# Mutating a minibinder against a bacterial Fe/B12 periplasmic-binding protein

The starting design is a 73-residue minibinder that lays its third strand alongside a strand of its target, a bacterial Fe/B12 periplasmic-binding domain-containing protein.

Target: MAAGDLQGRRQVHRAPATRIISLLPSATEIVYALGLEDRLVGISHSCDYPPSVSDRPRLSRPRYNIAGLSSGEIDAAVRAALRDHGSVYEIDVAAINALNPDLVLTQGICDVCAVPESQVIESFGAGIRVLSLDAHDMAAIFRSICDVGRATGVDERAERLIANLRRRIDAVREQVEGRPRPRVLALEWLDPPYVPGHWVPELIGIAGGDLVAGTARRPSYRMEWSDLRALQPDVVLIMPCGFNLAETRREAARYDEPLRMLGGRQQLLDASSYFSRSGPRIVDGLEILASTIFPS

Starting binder: FSENSPAVVELDPNVGGGQVLVRVRLDPDDHEAIYFKAPKEDVDNPEIFREIVIENMVRLRGITREDAEELLA

The two are predicted to dock like this:
């Protein structure tokens, strides 16, 4: 059965992109996972993985410095940036134009997380080719990998990457099959507390947890500490969105008392690397979740 | 362009300078798009505008003129 049968539409030859700008970390990770790092000519200020990406010019910067801020202070700074500028990031248009890209990878319209498509468009007078990677669940993450593969002419590499990721997912399912499912509370933010959304509930379910709050394929949402306590979790995953492990440790220390009152076995996770990016490392995150939920 | 055209052409007239922002996707489910500006007077002329869209599809997307014409039916 030919690949065209999956789409049911006439296939149009698309010139492979050869000079790629990536304006979000997950897109950069997809480009590398497909072996396309030589085509990557520029990155966002947030792109940090693999470490070799640091060779590329950074084409954005945050409007506000949030380093060291609490989760509540970060929320205030984001609101201020959106109110004052309509975005949380500034783009270096002159640097982008000088790189002569033939594809820009960007997130969909999102006032908080990344450069909106409208800012990218205003930056280029002669026109621009854009691929929007706006993933809200695991299926959309795999579609993003396919979309980059198609835009760059490496469809077979994208198919092989996805097949490998699916095998690793299936291995986790087999590893946890038949085990009792601990009650898992995951916190994507601490002030105010947020329970997970999007792909994180899917990952916890596959990893063998019984997620007690949060909804797959829907946004994360706020809960009160008293309502969280009533859930009586066996395991508490502390994974503030966008935080690395050191930042998570500091944040957990700030909210030590309400966290302790939740009960359960408390675990700090690196959300920035494994749970906040809609790229291939969510499968590394899945493997981490399985060993976190079932330590042995 | 007819609602039977596979390509989706969208217009935003609010970009100033007598210009219209044009977004073109090869089908409604495609997350890849091209963006360019065109003068309002050209957008208002269907034959001129069709030619502008075709030229930008060829230039920015790298598809053939024949494919661009078929996508715009």
């Amino acid at each position: 059965m030919a690949a065209g049968d999956l789409q049911g539409r006439r296939q149009v030859h698309r010139a492979p992109a050869t000079r790629i700008i990536s304006l979000l970390p997950s897109a950069t990770e997809i480009v590398y996972a497909l072996g396309l790092e030589d085509r990557l000519v520029g990155i966002s200020h947030s792109c940090d993985y693999p470490p070799s990406v640091s060779d590329r010019p950074r084409l954005s910067r945050p409007r506000y410095n949030i380093a060291g801020l609490s989760s509540g202070e970060i929320d205030a700074a984001v609101r201020a940036a959106l109110r004052d500028h309509g975005s949380v990031y500034e783009i270096d248009v002159a640097a982008i134009n000088a790189l002569n890209p033939d594809l820009v990878l960007t997130q969909g319209i999102c006032d908080v997380c990344a450069v909106p498509e409208s800012q990218v468009i205003e930056s280029f007078g002669a026109g621009i080719r854009v691929l929007s990677l706006d993933a809200h669940d695991m299926a959309a993450i795999f579609r993003s990998i396919c979309d980059v593969g198609r835009a760059t002419g490496v469809d077979e590499r994208a198919e092989r990457l996805i097949a490998n990721l699916r095998r690793r997912i299936d291995a986790v399912r087999e590893q946890v099959e038949g085990r009792p499912r601990p009650r898992v509370l995951a916190l994507e933010w601490l002030d105010p507390p947020y329970v997970p959304g999007h792909w994180v509930p899917e990952l916890i379910g596959i990893a063998g947890g019984d997620l007690v709050a949060g909804t797959a394929r829907r946004p994360s949402y706020r809960m009160e500490w008293s309502d969280l306590r009533a859930l009586q979790p066996d395991v508490v995953l502390i994974m503030p969105c966008g935080f690395n492990l050191a930042e998570t440790r500091r944040e957990a220390a700030r909210y030590d008392e309400p966290l302790r009152m939740l009960g359960g076995r408390q675990q700090l996770l690196d959300a920035s690397s494994y749970f906040s990016r809609s790229g291939p490392r969510i499968v590394d995150g899945l493997e981490i979740l399985a060993s976190t939920i079932f330590p042995s | 362009f007819s609602e039977n055209s596979p390509a989706v052409v969208e217009l935003d007239p609010n970009v100033g300078g007598g210009q219209v922002l044009v977004r073109v996707r090869l089908d409604p489910d495609d997350h890849e798009a091209i963006y360019f500006k065109a003068p309002k007077e050209d957008v208002d002329n269907p034959e001129i505008f069709r030619e502008i869209v075709i030229e930008n599809m060829v230039r920015l997307r790298g598809i053939t003129r024949e494919d661009a014409e078929e996508l715009l039916a």

Nothing here has been assayed: the structures and all effects on binding are a model's predictions.

Binder H31, A33 and Y35 form backbone hydrogen bonds with target S132, V130 and I128, respectively. Binder L21 and Y35 cover target I121, while binder I63 and L71 rest against target V12. Binder D30, E32, D67 and E70 form salt bridges with target arginines R10, R14 and R129.

Each mutant is made from the best binder so far, called the parent.

## D27→E + L71→K

Problem: What is the verdict on D27→E + L71→K?

Solution: Detrimental, by prediction, so the parent stays. L71, in the binder's third helix, lies against target V12, a contact that lysine does not maintain. Binder loop residue D27 only grazes target R9 and R14, and glutamate finds no lasting partner. The lost hydrophobic contact is the likelier cause, though neither mutation is tested alone.

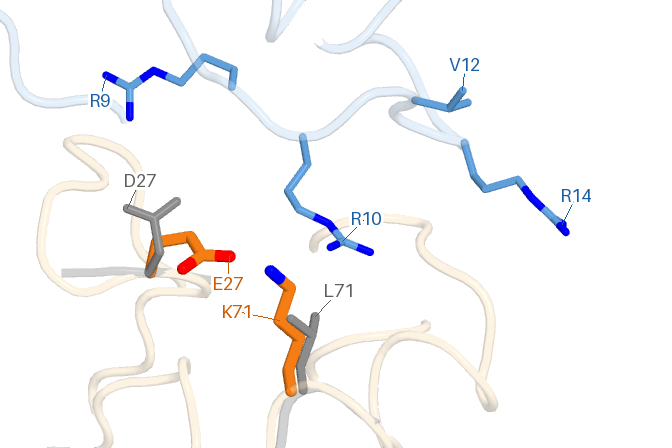
L71→K and D27→E near target R9, R10, V12 and R14, with old side chains gray, new ones orange and target residues blue. These views use one predicted model apiece and draw its polar contacts as dashes; the text goes by what most predictions agree on, which may be fewer bonds.

## L26→R

Problem: What is the net effect of giving the parent L26→R?

Solution: A net loss in predicted binding, and the mutant is dropped. The loop leucine leans on target R14, whereas arginine brings positive charge close to target R14 and R150. Binder D30 also loses its salt bridge to target R14. Repulsion plausibly outweighs a new backbone hydrogen bond between binder G62 and target A15.

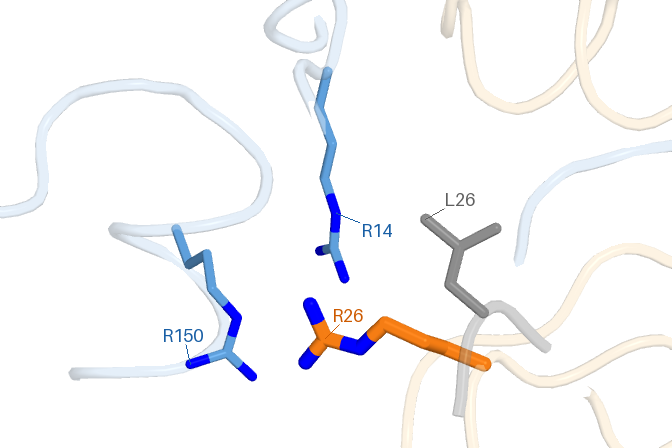
L26→R beside target R14 and R150.

## L26→V + L60→Q

Problem: How does L26→V + L60→Q rate as a modification?

Solution: Very harmful, the model predicts, so it is discarded. In the parent, L26 meets target R14, and L60, in the second helix, sits against target G127. The mutant cannot be placed reliably, so its contacts are unknown. Shortening one leucine and making the other polar may weaken both patches.

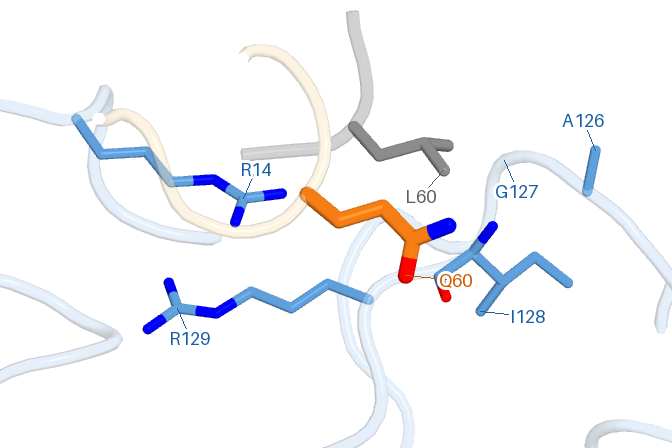
L60→Q with target R14, A126, G127, I128 and R129.

## L26→F + L60→F

Problem: Would you keep the L26→F + L60→F mutant or drop it?

Solution: Drop it; predicted binding suffers. Binder F60 reaches target A126 as well as G127, but binder F26 gives up the contact with target R14. Binder R59 also loses its hydrogen bond to the backbone of target A126. Hydrophobicity alone seems insufficient, with shape mattering at one or both sites.

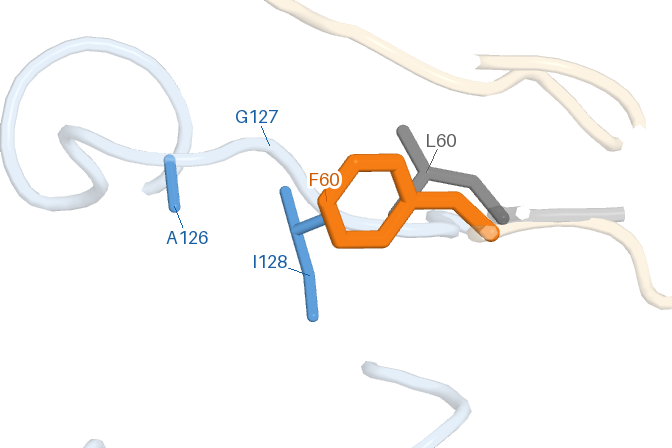
L60→F beside target A126, G127 and I128.

## F1→M

Problem: Does F1→M help or hurt?

Solution: It helps predicted binding, and this mutant becomes the parent. Neither residue holds onto the target from the binder's N-terminus, so direct contacts do not explain the gain. Elsewhere the changes are mixed: binder E32 and K37 settle against target L131 and I121, while the salt bridge from binder D30 to target R14 and the hydrogen bond from binder Y35 to target E117 disappear.

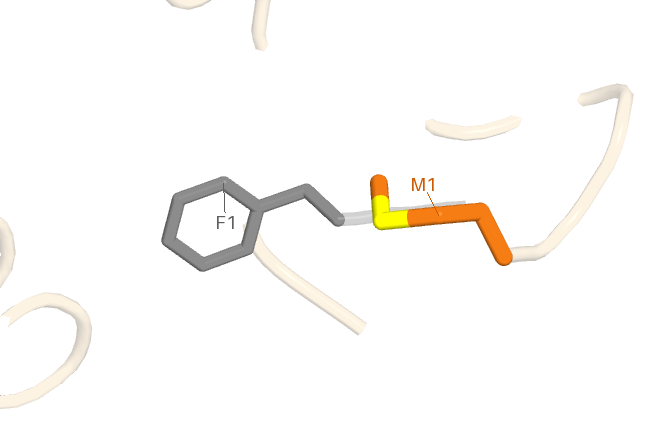
F1→M, with the old binder overlaid on the new pose and no target residue near enough to draw.

## F36→I + I63→Y

Problem: What is the verdict on F36→I + I63→Y?

Solution: Severely detrimental in the model; the parent stands. Binder F36, on the third strand, only brushes target A126 and G127, while binder loop residue I63 nestles against target V12 and R14. No trustworthy complex emerges for the mutant. Tyrosine may be too bulky there, or replacing F36 may disturb the binder's fold.

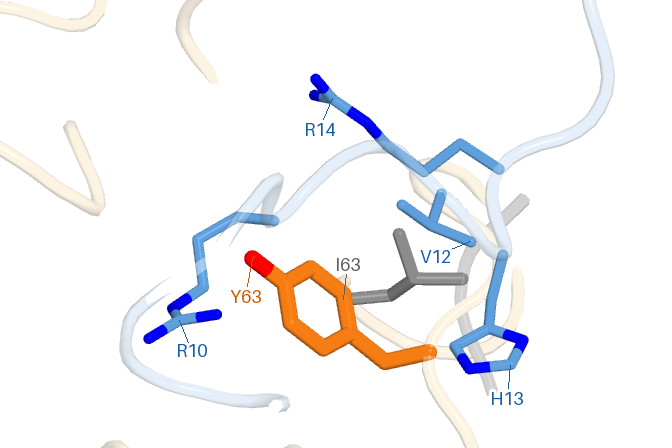
I63→Y with target R10, V12, H13 and R14.

## E10→D

Problem: What is the net effect of E10→D?

Solution: Essentially none is predicted, so the parent is retained. Neither acid engages the target from this position on the binder's first strand, which probably explains why the shortening is tolerated.

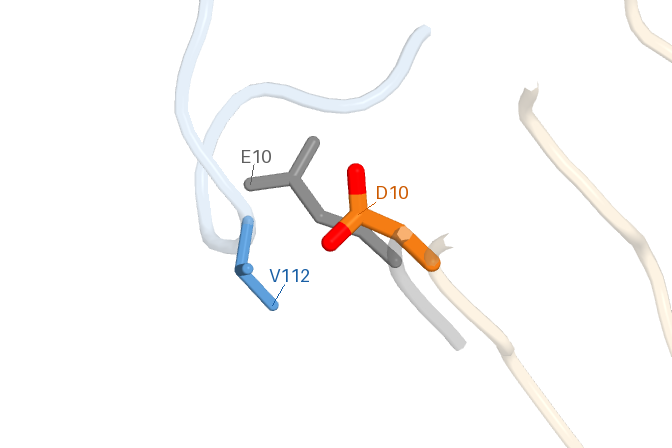
E10→D with target V112.

## H31→I + Y35→E

Problem: How would you rate H31→I + Y35→E?

Solution: Very harmful to predicted binding, and it is set aside. Besides pairing with the target's backbone, binder H31 hydrogen-bonds to target D147, and binder Y35 covers target I121 and V130. The model finds no dependable placement for the mutant. Isoleucine's side chain cannot hydrogen-bond, and glutamate would put charge on a hydrophobic patch; either could be responsible.

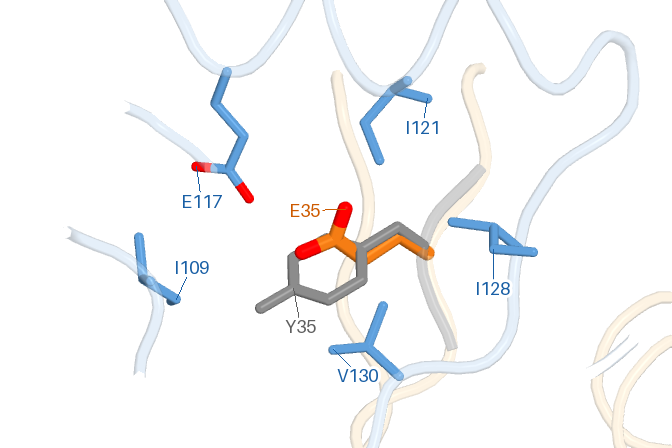
Y35→E, overlaid on the parent's pose, with target I109, E117, I121, I128 and V130.

## E70→D

Problem: Would you keep E70→D or drop it?

Solution: Either way; predicted binding hardly shifts, and the parent carries on. E70, in the binder's third helix, forms a salt bridge with target R10, which the shorter aspartate scarcely reaches. That bridge apparently contributes little.

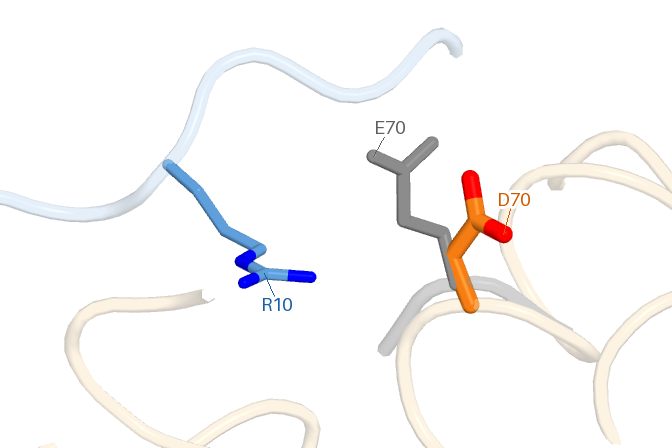
E70→D beside target R10.

## D44→E + R61→F

Problem: Does D44→E + R61→F help or hurt?

Solution: It helps greatly in the model, giving a new parent. R61, in the binder's second helix, holds positive charge near target R14 and R129. Phenylalanine removes that charge, and its backbone hydrogen-bonds to target A15. Binder L26 and E32 now press against target R14, and binder D30 recovers its salt bridge there. Position 44, in the binder's first helix, has no stable target contact with either acid. Relief of repulsion is therefore the likeliest explanation, although R61→F is not tested alone.

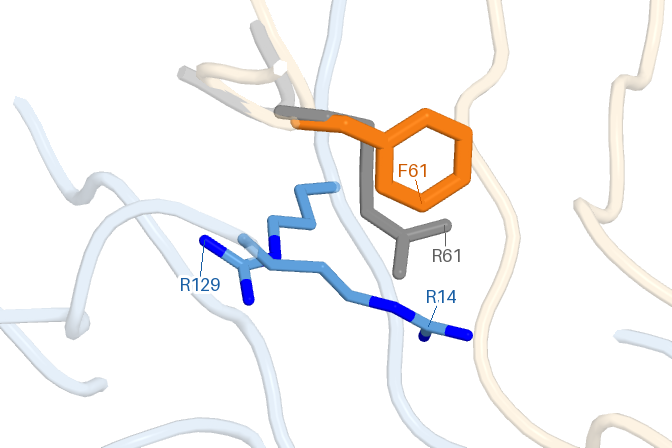
R61→F beside target R14 and R129.

## A33→Y

Problem: What is the verdict on A33→Y?

Solution: Neutral, as computed, so alanine stays. Both residues hydrogen-bond to target V130 through the backbone of the binder's third strand, and the added ring gains no steady contact.

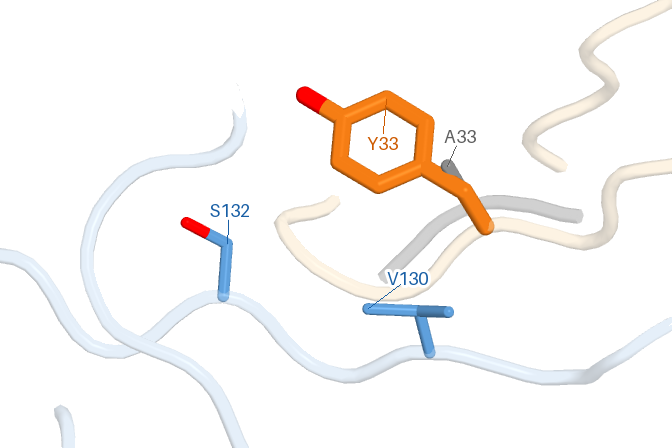
A33→Y with target V130 and S132.

## L60→E + F61→R

Problem: What is the net effect of L60→E + F61→R?

Solution: A large net loss in predicted binding; the parent remains. Binder L60 lies against target G127 and binder F61 bonds to target A15, but the mutant's position on the target is uncertain. Arginine may restore the earlier repulsion, while glutamate puts charge where leucine meets the target's backbone.

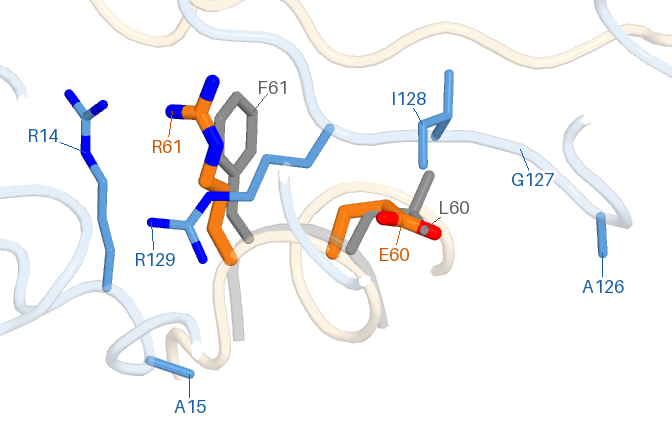
F61→R and L60→E, overlaid on the parent's pose, with target R14, A15 and A126 through R129.

## N4→E + D12→F

Problem: How does N4→E + D12→F rate?

Solution: Most likely neutral, the model suggests, and it is not adopted. Binder loop residue N4 only skims target R10, and glutamate makes no firm contact. Position 12, on the binder's first strand, has no steady target partner before or after.

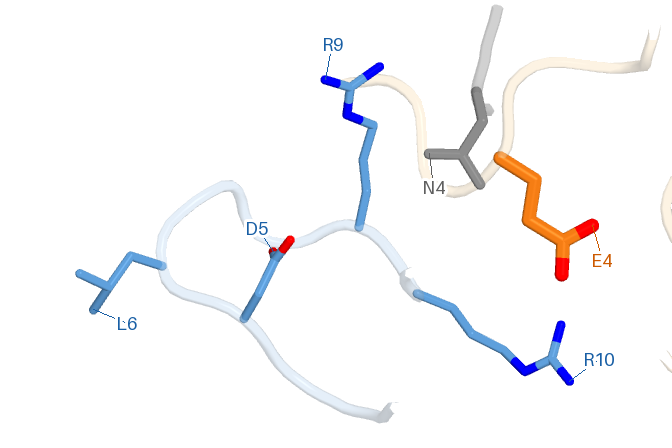
N4→E with target D5, L6, R9 and R10.

## L21→M + F61→Y

Problem: Would you keep L21→M + F61→Y or drop it?

Solution: Either way; modelled binding is about the same, so the parent is kept. On the binder's second strand, methionine covers target I121 as leucine does. Binder Y61 preserves the backbone bond to target A15 and also touches target R14, without evident benefit. Both swaps seem to conserve the relevant chemistry.

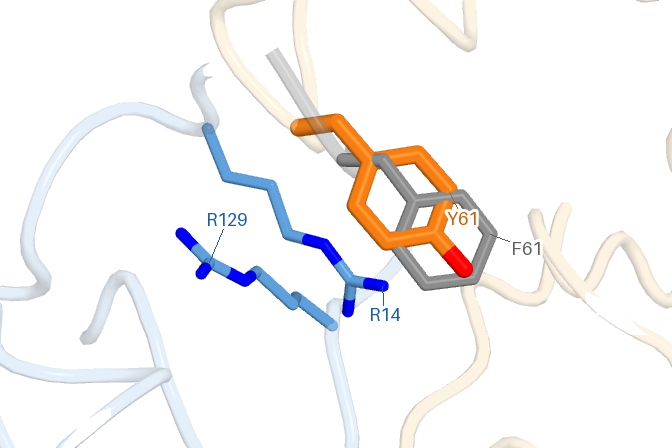
F61→Y beside target R14 and R129.

## F1→M + D44→E + R61→F

The best design carries these three mutations and is predicted to bind far better than the start, with a confidently modelled interface.

Final binder: MSENSPAVVELDPNVGGGQVLVRVRLDPDDHEAIYFKAPKEDVENPEIFREIVIENMVRLFGITREDAEELLA

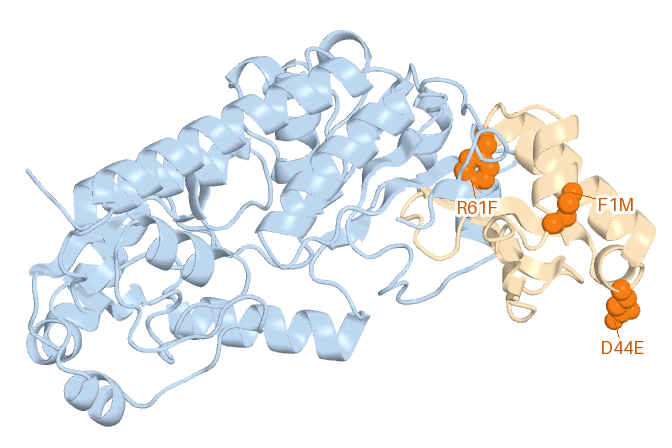
The final complex, with the target pale blue, the binder pale orange and the side chains of F1→M, D44→E and R61→F as orange spheres.

The predictions favor a binder that pairs with the target's strand through positions 31, 33 and 35. Position 33 accepts alanine or tyrosine, while binder H31 and Y35 are best retained, judging from their joint replacement. Leucine or methionine at binder position 21 suits target I121. Aliphatic binder residues L26, L60, I63 and L71 also appear preferred, although most of that evidence comes from paired mutations.

Around target R14 and R129, the predictions favor acids at binder positions 30 and 32 and an uncharged aromatic at 61. They disfavor arginine at binder positions 26 and 61, and polar or charged replacements for the hydrophobic contacts.